The target is a bacterial DUF86 domain-containing protein.

Target sequence: MLNKDYYLLLSIQETLKKIIKYSSDYLNAEDFYENDRDFDATMMNFIVLGEEVGKLSDEFKQRHDQINWEKIYGLRNIIAHHYFGINVDLIWQIVENDISKLNEQIKPLIQSK

Starting minibinder sequence: MPLTEEEFEELAEDFAEELRKAAEEAWEAAEEGGDEAFEKGVKKFKRLLKRFLRFVYYYFNNQ

Predicted structure:
């Protein structure tokens, strides 16, 4: 593992923890969206997450292809171009179902160094 | 820097379009006499503006 990829993984883990922090106190998508401070913090951290993923080496991403790196970067691009018109239900689905799983997938990659 | 300058400009255009839509909704509601619809449009407009200003602050403080 390149030193660059290791430090990016640490940053990715911190970004995932922020997303969890800002998105975890809500019962549903509507409740989440109505707290615009937490919703926007989550959106910005998805953009950061995609940037961090985009900087990972191709070799690293190919070796760990159990993680859908393209989907993570694709979400960043959707948000960057449609931030104020974003599909709130899409964001809620991701925070509800996918972020904790990704965080658990990242942990062993950091520990294997 | 999570966004390029070009991406920030596109996002500002996205904001302007959503703000324009909110203003049009409020205007149309006022013409038709729908007080509840007008207040909803004003609330949407104010919220978009607040969110954009927060985003601008974040963008320039995370350069």
């Amino acid at each position: 593992m390149l030193n660059k990829d290791y430090y990016l993984l640490l940053s990715i883990q911190e970004t995932l923890k922020k997303i969890i922090k800002y998105s975890s106190d809500y019962l549903n998508a509507e409740d989440f969206y109505e707290n615009d401070r937490d919703f926007d913090a989550t959106m910005m951290n998805f953009i950061v997450l995609g940037e961090e993923v985009g900087k990972l080496s191709d070799e690293f991403k190919q070796r760990h292809d159990q993680i859908n790196w393209e989907k993570i970067y694709g979400l960043r691009n959707i948000i960057a171009h449609h931030y104020f018109g974003i599909n709130v239900d899409l964001i809620w689905q991701i925070v509800e179902n996918d972020i904790s799983k990704l965080n658990e997938q990242i942990k062993p990659l950091i520990q294997s160094k | 820097m999570p966004l390029t300058e070009e991406e920030f400009e596109e996002l500002a255009e996205d904001f302007a379009e959503e703000l324009r839509k909110a203003a049009e909704e409020a205007w149309e509601a006022a013409e038709e006499g729908g007080d509840e619809a007008f207040e909803k449009g004003v609330k949407k407009f104010k919220r978009l503006l607040k969110r954009f200003l927060r985003f601008v602050y974040y963008y320039f403080n995370n350069q």

All structures and outcomes here are computed rather than measured, so every verdict on binding is a prediction drawn from a modelled interface.

The first design carries E7I, and the calculation favors it over the starting binder. Glu7, in the binder's first helix, forms a salt bridge with target Arg76, whereas isoleucine lies against target Ile47. The bridge to Arg76 passes to binder Glu10, and binder Leu11 gains contact with target Ala80, although Pro2 and Leu3 of the binder lose contacts near its N-terminus. The likely benefit is that a nonpolar side chain now covers a nonpolar patch while a neighbor takes over the charge pairing. This design becomes the incumbent, the best so far and the basis for further substitutions.

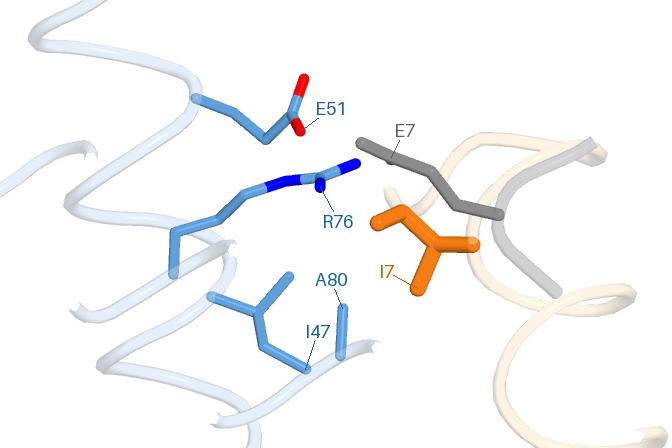
E7I near target Ile47, Glu51, Arg76 and Ala80, with the old binder laid onto the new pose; in the close-ups the old side chain is gray, the new one orange and the target's residues blue. Each close-up shows one of several predicted models, with close polar atoms joined by dashes; the text goes by what most predictions agree on, which may be fewer bonds.

With E10I+E18S, the calculation shows no real preference. At binder position 10, isoleucine gives up the bridge to target Arg76, keeps contact with His81 and adds Ala80. Further along the first helix, serine only grazes target Phe84, against which Glu18 rests. New nonpolar contact may offset these losses, or neither glutamate may contribute much. The incumbent stays.

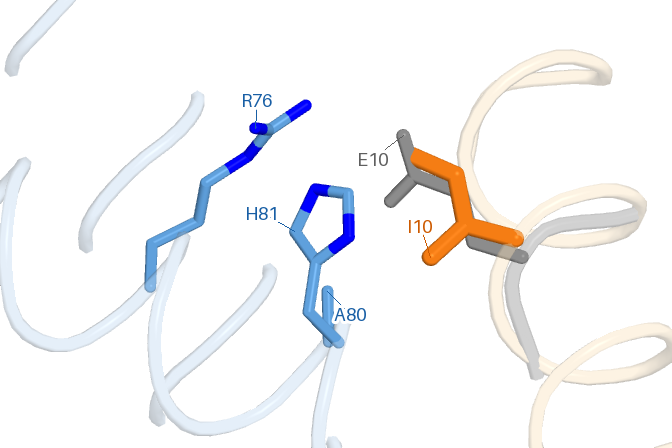
E10I beside target Arg76, Ala80 and His81.

The single substitution R51N is strongly disfavored. Arg51, in the binder's second helix, lies along target Asp36, Asp40 and Phe84 and forms a salt bridge with Asp40. Arginine suits such a site, since its long stem can rest against an aromatic ring while its charged tip meets a carboxylate. Asparagine has neither the reach nor the charge, and the variant cannot be placed reliably on the target. Because nothing else is substituted, the loss can be assigned to this position. Arg51 is retained.

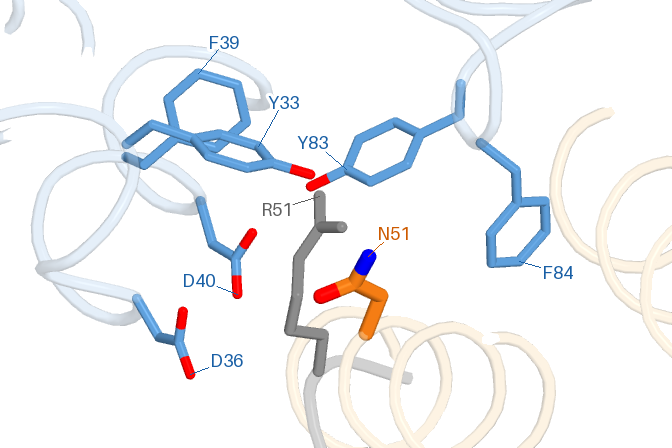
R51N among target Tyr33, Asp36, Phe39, Asp40, Tyr83 and Phe84.

The calculation weighs heavily against I7Y+R47E. In the incumbent, binder Ile7 sits against target Ile47, while binder Arg47 hydrogen-bonds to target Tyr33 and pairs with Asp36. The variant has no dependable binding geometry, so its contacts cannot be read. Tyrosine may be too large for the site at position 7, and glutamate at position 47 would bring negative charge toward an aspartate. Either could be responsible, and neither is kept.

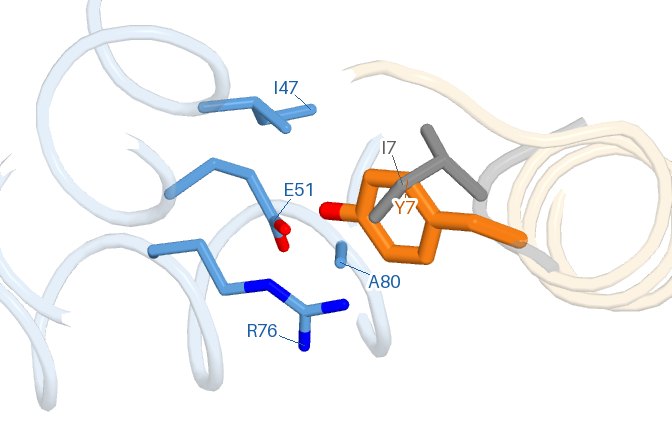
I7Y near target Ile47, Glu51, Arg76 and Ala80, with the variant laid onto the earlier design's pose.

L11G+R51Q is disfavored by a wide margin. Glycine removes the side chain with which binder Leu11 touches target Ala80 and Tyr83, and it also tends to destabilize helices. Glutamine at binder position 51 is longer than asparagine but still cannot form the salt bridge to target Asp40. Again the placement is uncertain. The result agrees with a need for Arg51, though the glycine could be damaging in its own right, and the incumbent stands.

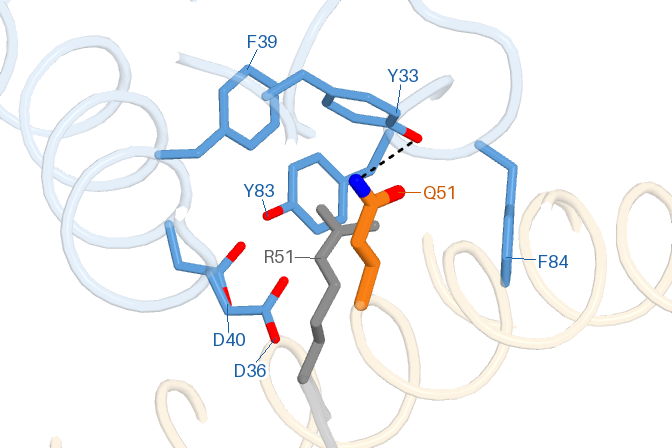
R51Q among target Tyr33, Asp36, Phe39, Asp40, Tyr83 and Phe84.

Next comes K50Q+Y58F, which the calculation favors. Both positions are in the binder's second helix. Glutamine loses the salt bridge from Lys50 to target Asp36 and makes no lasting contact in its place. Phenylalanine keeps the contact of Tyr58 with target Met44 and extends to Val48. Elsewhere, binder Leu3 reaches target Val48, Ile7 reaches Arg76, and Arg47 settles against Asp36. Removing a hydroxyl plausibly lets the ring fit this nonpolar surface better, while the lysine may be dispensable because Arg47 also serves Asp36. The two effects are not separated, and both substitutions enter the incumbent.

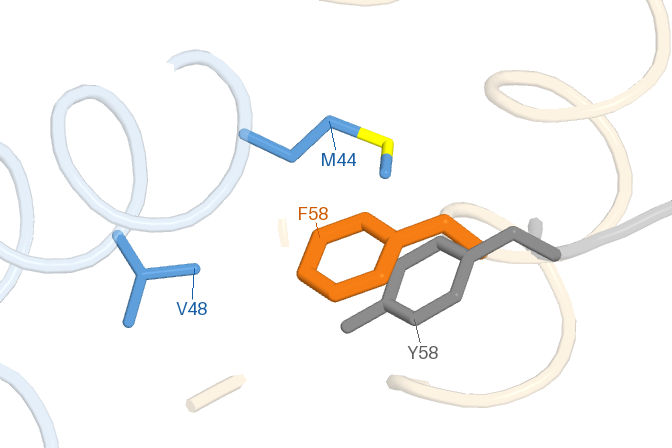
Y58F beside target Met44 and Val48.

L11W+D14F, in the first helix, is strongly disfavored. Tryptophan preserves the contacts of binder Leu11 with target Ile47, Ala80 and Tyr83, adds Met44 and hydrogen-bonds to the backbone of Ala80. Phenylalanine at position 14 still touches target His81 and Phe84, but it loses His82 and the hydrogen bonds from Asp14 to the backbone of Tyr83 and Phe84. Binder Glu10 also loses its bridge to target Arg76. A carboxylate can accept hydrogen bonds from a loop's backbone amides, which a phenyl ring cannot replace, and this may outweigh the added surface. Crowding by tryptophan is also possible. The pair is discarded.

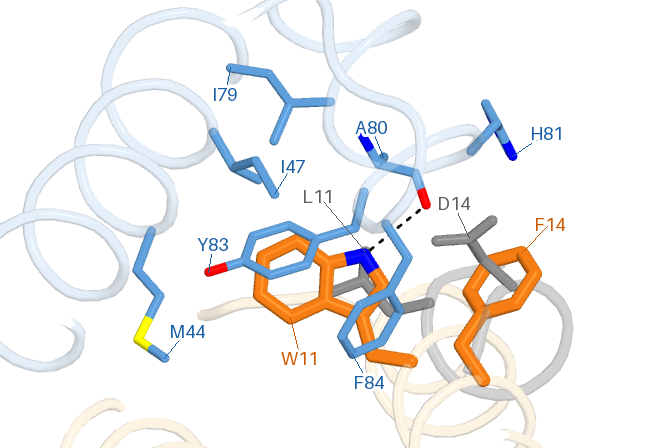
L11W+D14F among target Met44, Ile47, Ile79, Ala80, His81, Tyr83 and Phe84.

The calculation also sharply disfavors E10I+F55Y. Isoleucine at binder position 10 stays against target Ala80 and His81 but forfeits the bridge to Arg76 and a hydrogen bond to His81. Tyrosine at position 55, in the second helix, touches target Met44 just as phenylalanine does. Since E10I was tolerated in an earlier pairing, suspicion falls on the tyrosine, whose hydroxyl may be costly to bury in nonpolar surroundings. The contacts do not show this directly, and the background has changed since that comparison. Neither substitution is adopted.

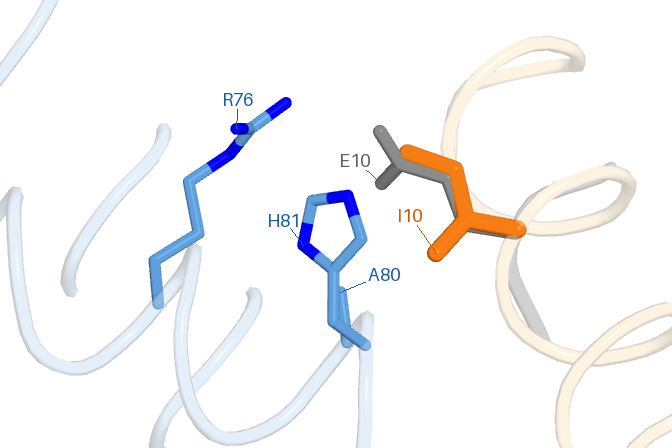
E10I against target Arg76, Ala80 and His81.

L11I+F55V is neither favored nor disfavored to any clear degree. Isoleucine at binder position 11 keeps target Ala80 and Tyr83 and exchanges Ile47 for Phe84. Valine at position 55 keeps target Met44 and adds Tyr83, while binder Glu10 loses its polar links to Arg76 and His81. Both sites appear to accept a different nonpolar shape. That valine is tolerated here suggests that position 55 needs hydrophobicity more than an aromatic ring. The incumbent is unchanged.

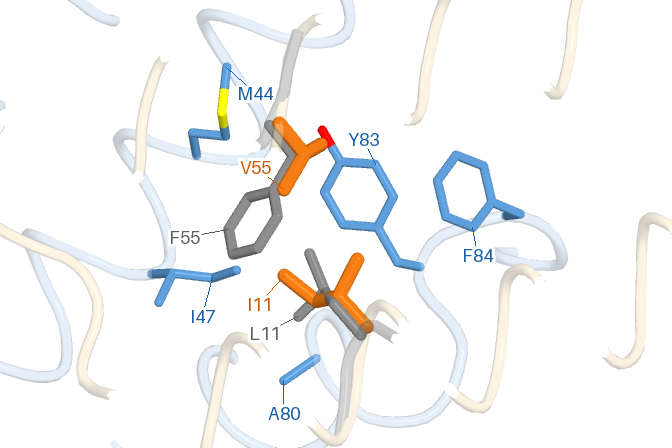
L11I+F55V among target Met44, Ile47, Ala80, Tyr83 and Phe84.

T4S+E17R is favored by the calculation. In the binder's N-terminal loop, serine makes only glancing contact with target Glu51 and Arg76, as threonine does. The visible change is in the first helix, where Glu17 has no persistent partner but arginine hydrogen-bonds to the backbone of target His81. A long, positively charged donor is well suited to reaching a carbonyl at the end of a target helix. This bond is the more evident explanation, although a contribution from serine cannot be excluded. Both substitutions are carried forward.

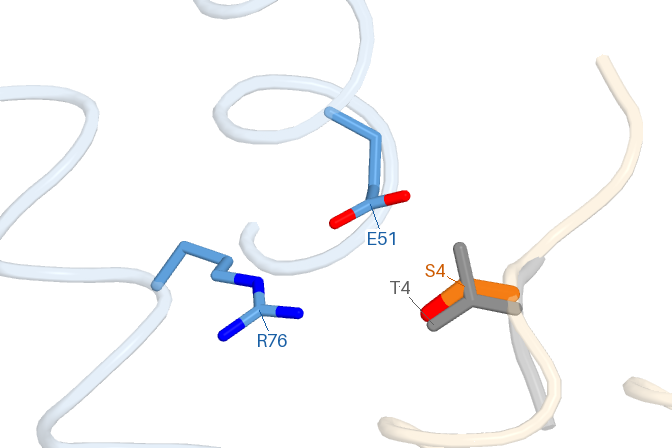
T4S beside target Glu51 and Arg76.

For L3I+E18A, the calculation again favors the variant. Isoleucine in the binder's N-terminal loop touches both Ile47 and Val48 of the target, where leucine reaches only Val48. Alanine at position 18 maintains contact with target Phe84 without bringing a charge near the ring. Binder Ser4 now hydrogen-bonds to target Arg76 and, through a backbone interaction, to Glu51, and Ile7 gains Ala80. The bridge from binder Glu10 to Arg76 is lost, as are the contacts of Leu11 with target Ala80 and Arg47 with target Tyr33. A better-seated loop may account for the gain, but so may the helix-favoring alanine. The pair joins the incumbent.

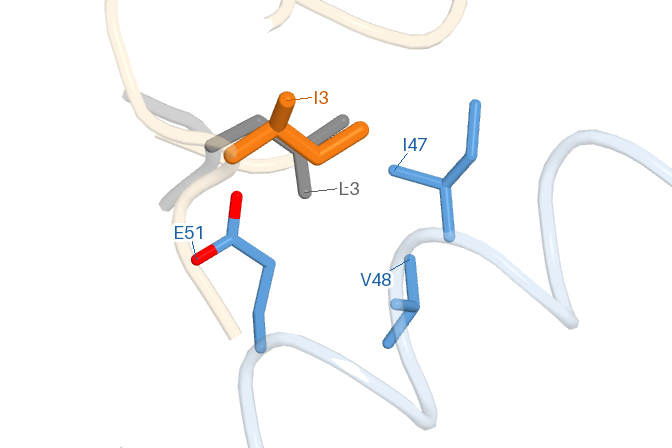
L3I near target Ile47, Val48 and Glu51.

The calculation is essentially indifferent to L11I+A23L. Isoleucine at binder position 11 retains target Tyr83 and Phe84 and recovers Ala80, while position 23 of the first helix has no regular contact with the target as either alanine or leucine. This second neutral result with Ile11 suggests that leucine and isoleucine are about interchangeable there. The incumbent remains.

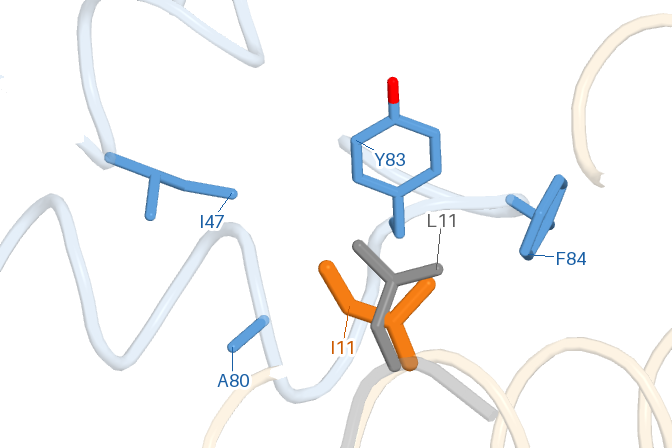
L11I among target Ile47, Ala80, Tyr83 and Phe84.

S4T+R17E, which restores two starting residues, is disfavored. Threonine at binder position 4 merely brushes target Glu51 and Arg76, without the hydrogen bonds that serine now makes, perhaps because its extra methyl group hinders close approach. Glutamate at position 17 loses the bond to the backbone of target His81. The reversal supports the value of Ser4 and Arg17 together without dividing the credit, and both stay.

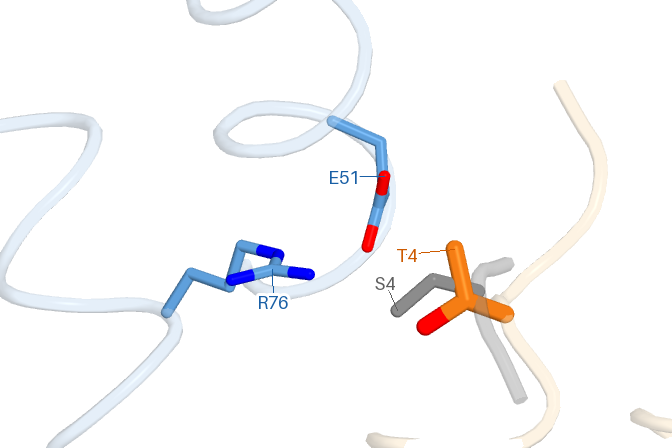
S4T beside target Glu51 and Arg76.

A large predicted loss accompanies S4Q+F15V, which is firmly disfavored. Glutamine at binder position 4 keeps the backbone hydrogen bond with target Glu51 but loses the other bonds to Glu51 and Arg76, possibly because it is too long for the geometry. Valine at position 15 still touches target Phe84, yet binder Asp14 and Ala18 no longer lie against that ring. The smaller, branched residue may weaken the first helix or the enclosure it forms around Phe84. With two regions disturbed the cause is unresolved, and the design is set aside.

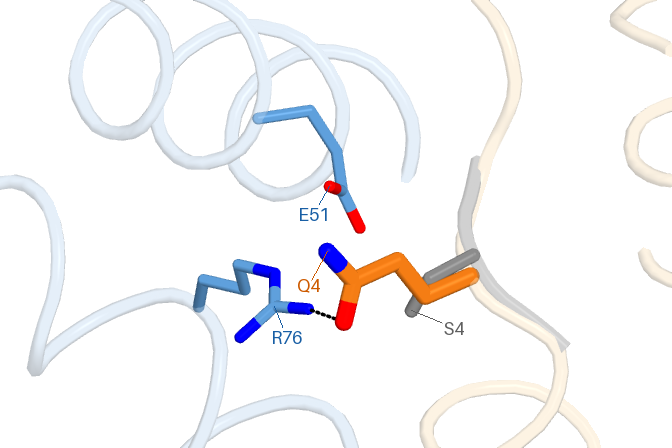
S4Q beside target Glu51 and Arg76.

The calculation strongly disfavors D14F+F15Y. Phenylalanine at binder position 14 again loses contact with target His82 and the hydrogen bonds to the backbone of Tyr83 and Phe84. Tyrosine at position 15 preserves contact with Phe84, while binder Ser4 loses bonds to target Glu51 and Arg76. Both designs containing D14F fare badly and lose the same backbone bonds, which implicates Asp14, though it is never substituted alone. The incumbent is kept.

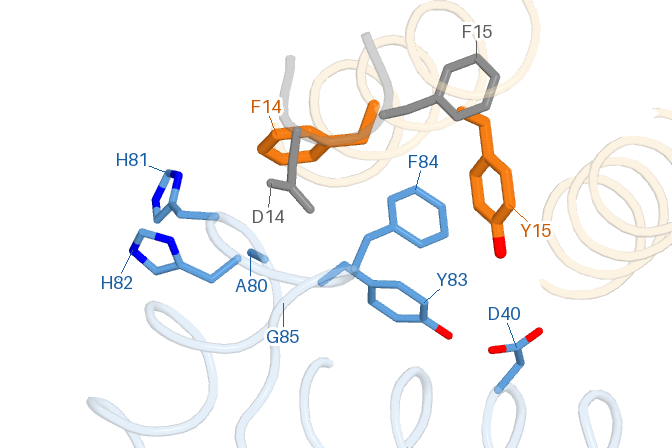
D14F+F15Y among target Asp40, Ala80, His81, His82, Tyr83, Phe84 and Gly85.

R17Y+F52L is disfavored. Tyrosine at binder position 17 does not reproduce the arginine's hydrogen bond to the backbone of target His81, and leucine at position 52, in the second helix, no longer reaches target Phe84. Binder Leu11 also leaves Phe84, and Ser4 loses its bond to target Arg76. New contacts from the first helix to target Ala80 and Tyr83 evidently do not compensate. Arg17 and Phe52 are retained.

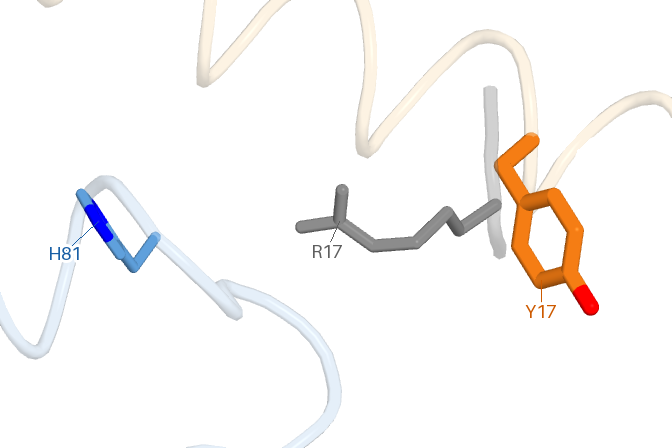
R17Y beside target His81.

With E10W+L48E, the calculation comes down heavily against the variant. Tryptophan at binder position 10 touches target Ala80, as glutamate does, and finds no new partner for its bulk. Glutamate at position 48 of the second helix scarcely meets target Phe84, against which leucine rests. Binder Leu11 shifts from Phe84 toward target Met44, Ile47 and Ala80, and Asp14 loses contact with His81. A charge introduced into the nonpolar cluster around Phe84 is a plausible cause, although the tryptophan may contribute. Neither substitution is kept.

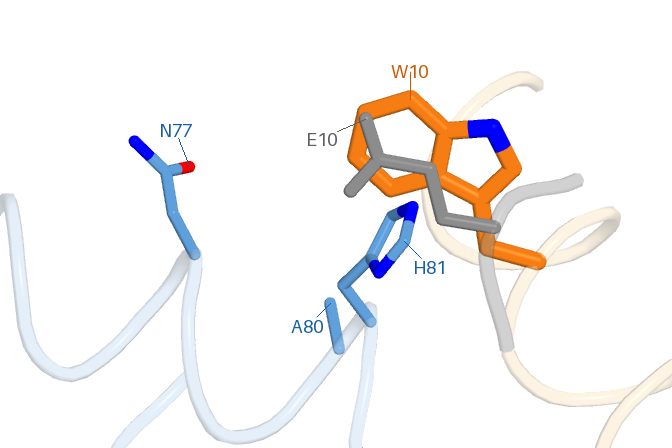
E10W near target Asn77, Ala80 and His81.

The best design overall is therefore L3I+T4S+E7I+E17R+E18A+K50Q+Y58F. The calculation favors it greatly over the starting binder and models its interface with confidence.

Final binder sequence: MPISEEIFEELAEDFARALRKAAEEAWEAAEEGGDEAFEKGVKKFKRLLQRFLRFVYFYFNNQ

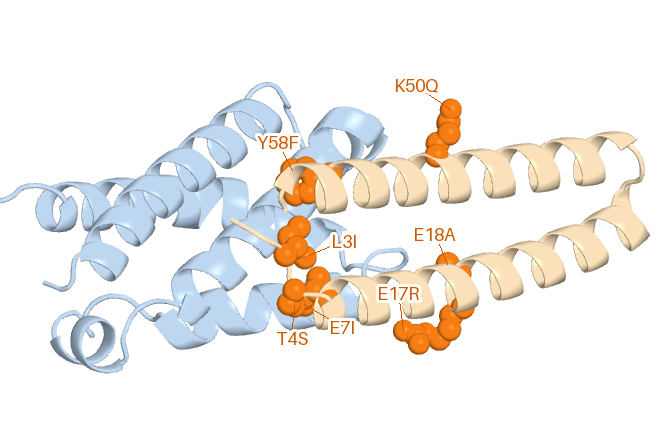
The whole final complex, with the target in pale blue, the binder in pale orange and the side chains that differ from the start as orange spheres.

On this target, the predictions favor a binder that combines close nonpolar packing with well-placed polar anchors. Target Phe84 is enclosed from both helices, by binder Leu11, Phe15, Ala18, Leu48 and Phe52. The neighboring surface of target Met44, Ile47 and Val48 is covered by binder Ile3, Ile7, Phe55 and Phe58. These positions suit hydrophobic side chains of fitting size, with room for isoleucine at 11 and valine at 55.

The best-supported anchor is binder Arg51, paired with target Asp40, while Arg54 and Arg47 supply further positive charge to Asp40 and Asp36. The predictions also favor aspartate at binder position 14 for the backbone of target Tyr83 and Phe84, arginine at 17 for the backbone of His81, and a small hydroxyl-bearing serine at 4 for Glu51 and Arg76. The salt bridges from binder positions 7, 10 and 50 appear dispensable. The clearest thing to avoid is a short, neutral residue at position 51. On the weaker evidence of paired substitutions, the predictions also disfavor negative charge at 47 or 48, thinning of the cluster around Phe84, tyrosine at 7 or 55, and aromatic bulk in place of side chains that hydrogen-bond to the target's backbone.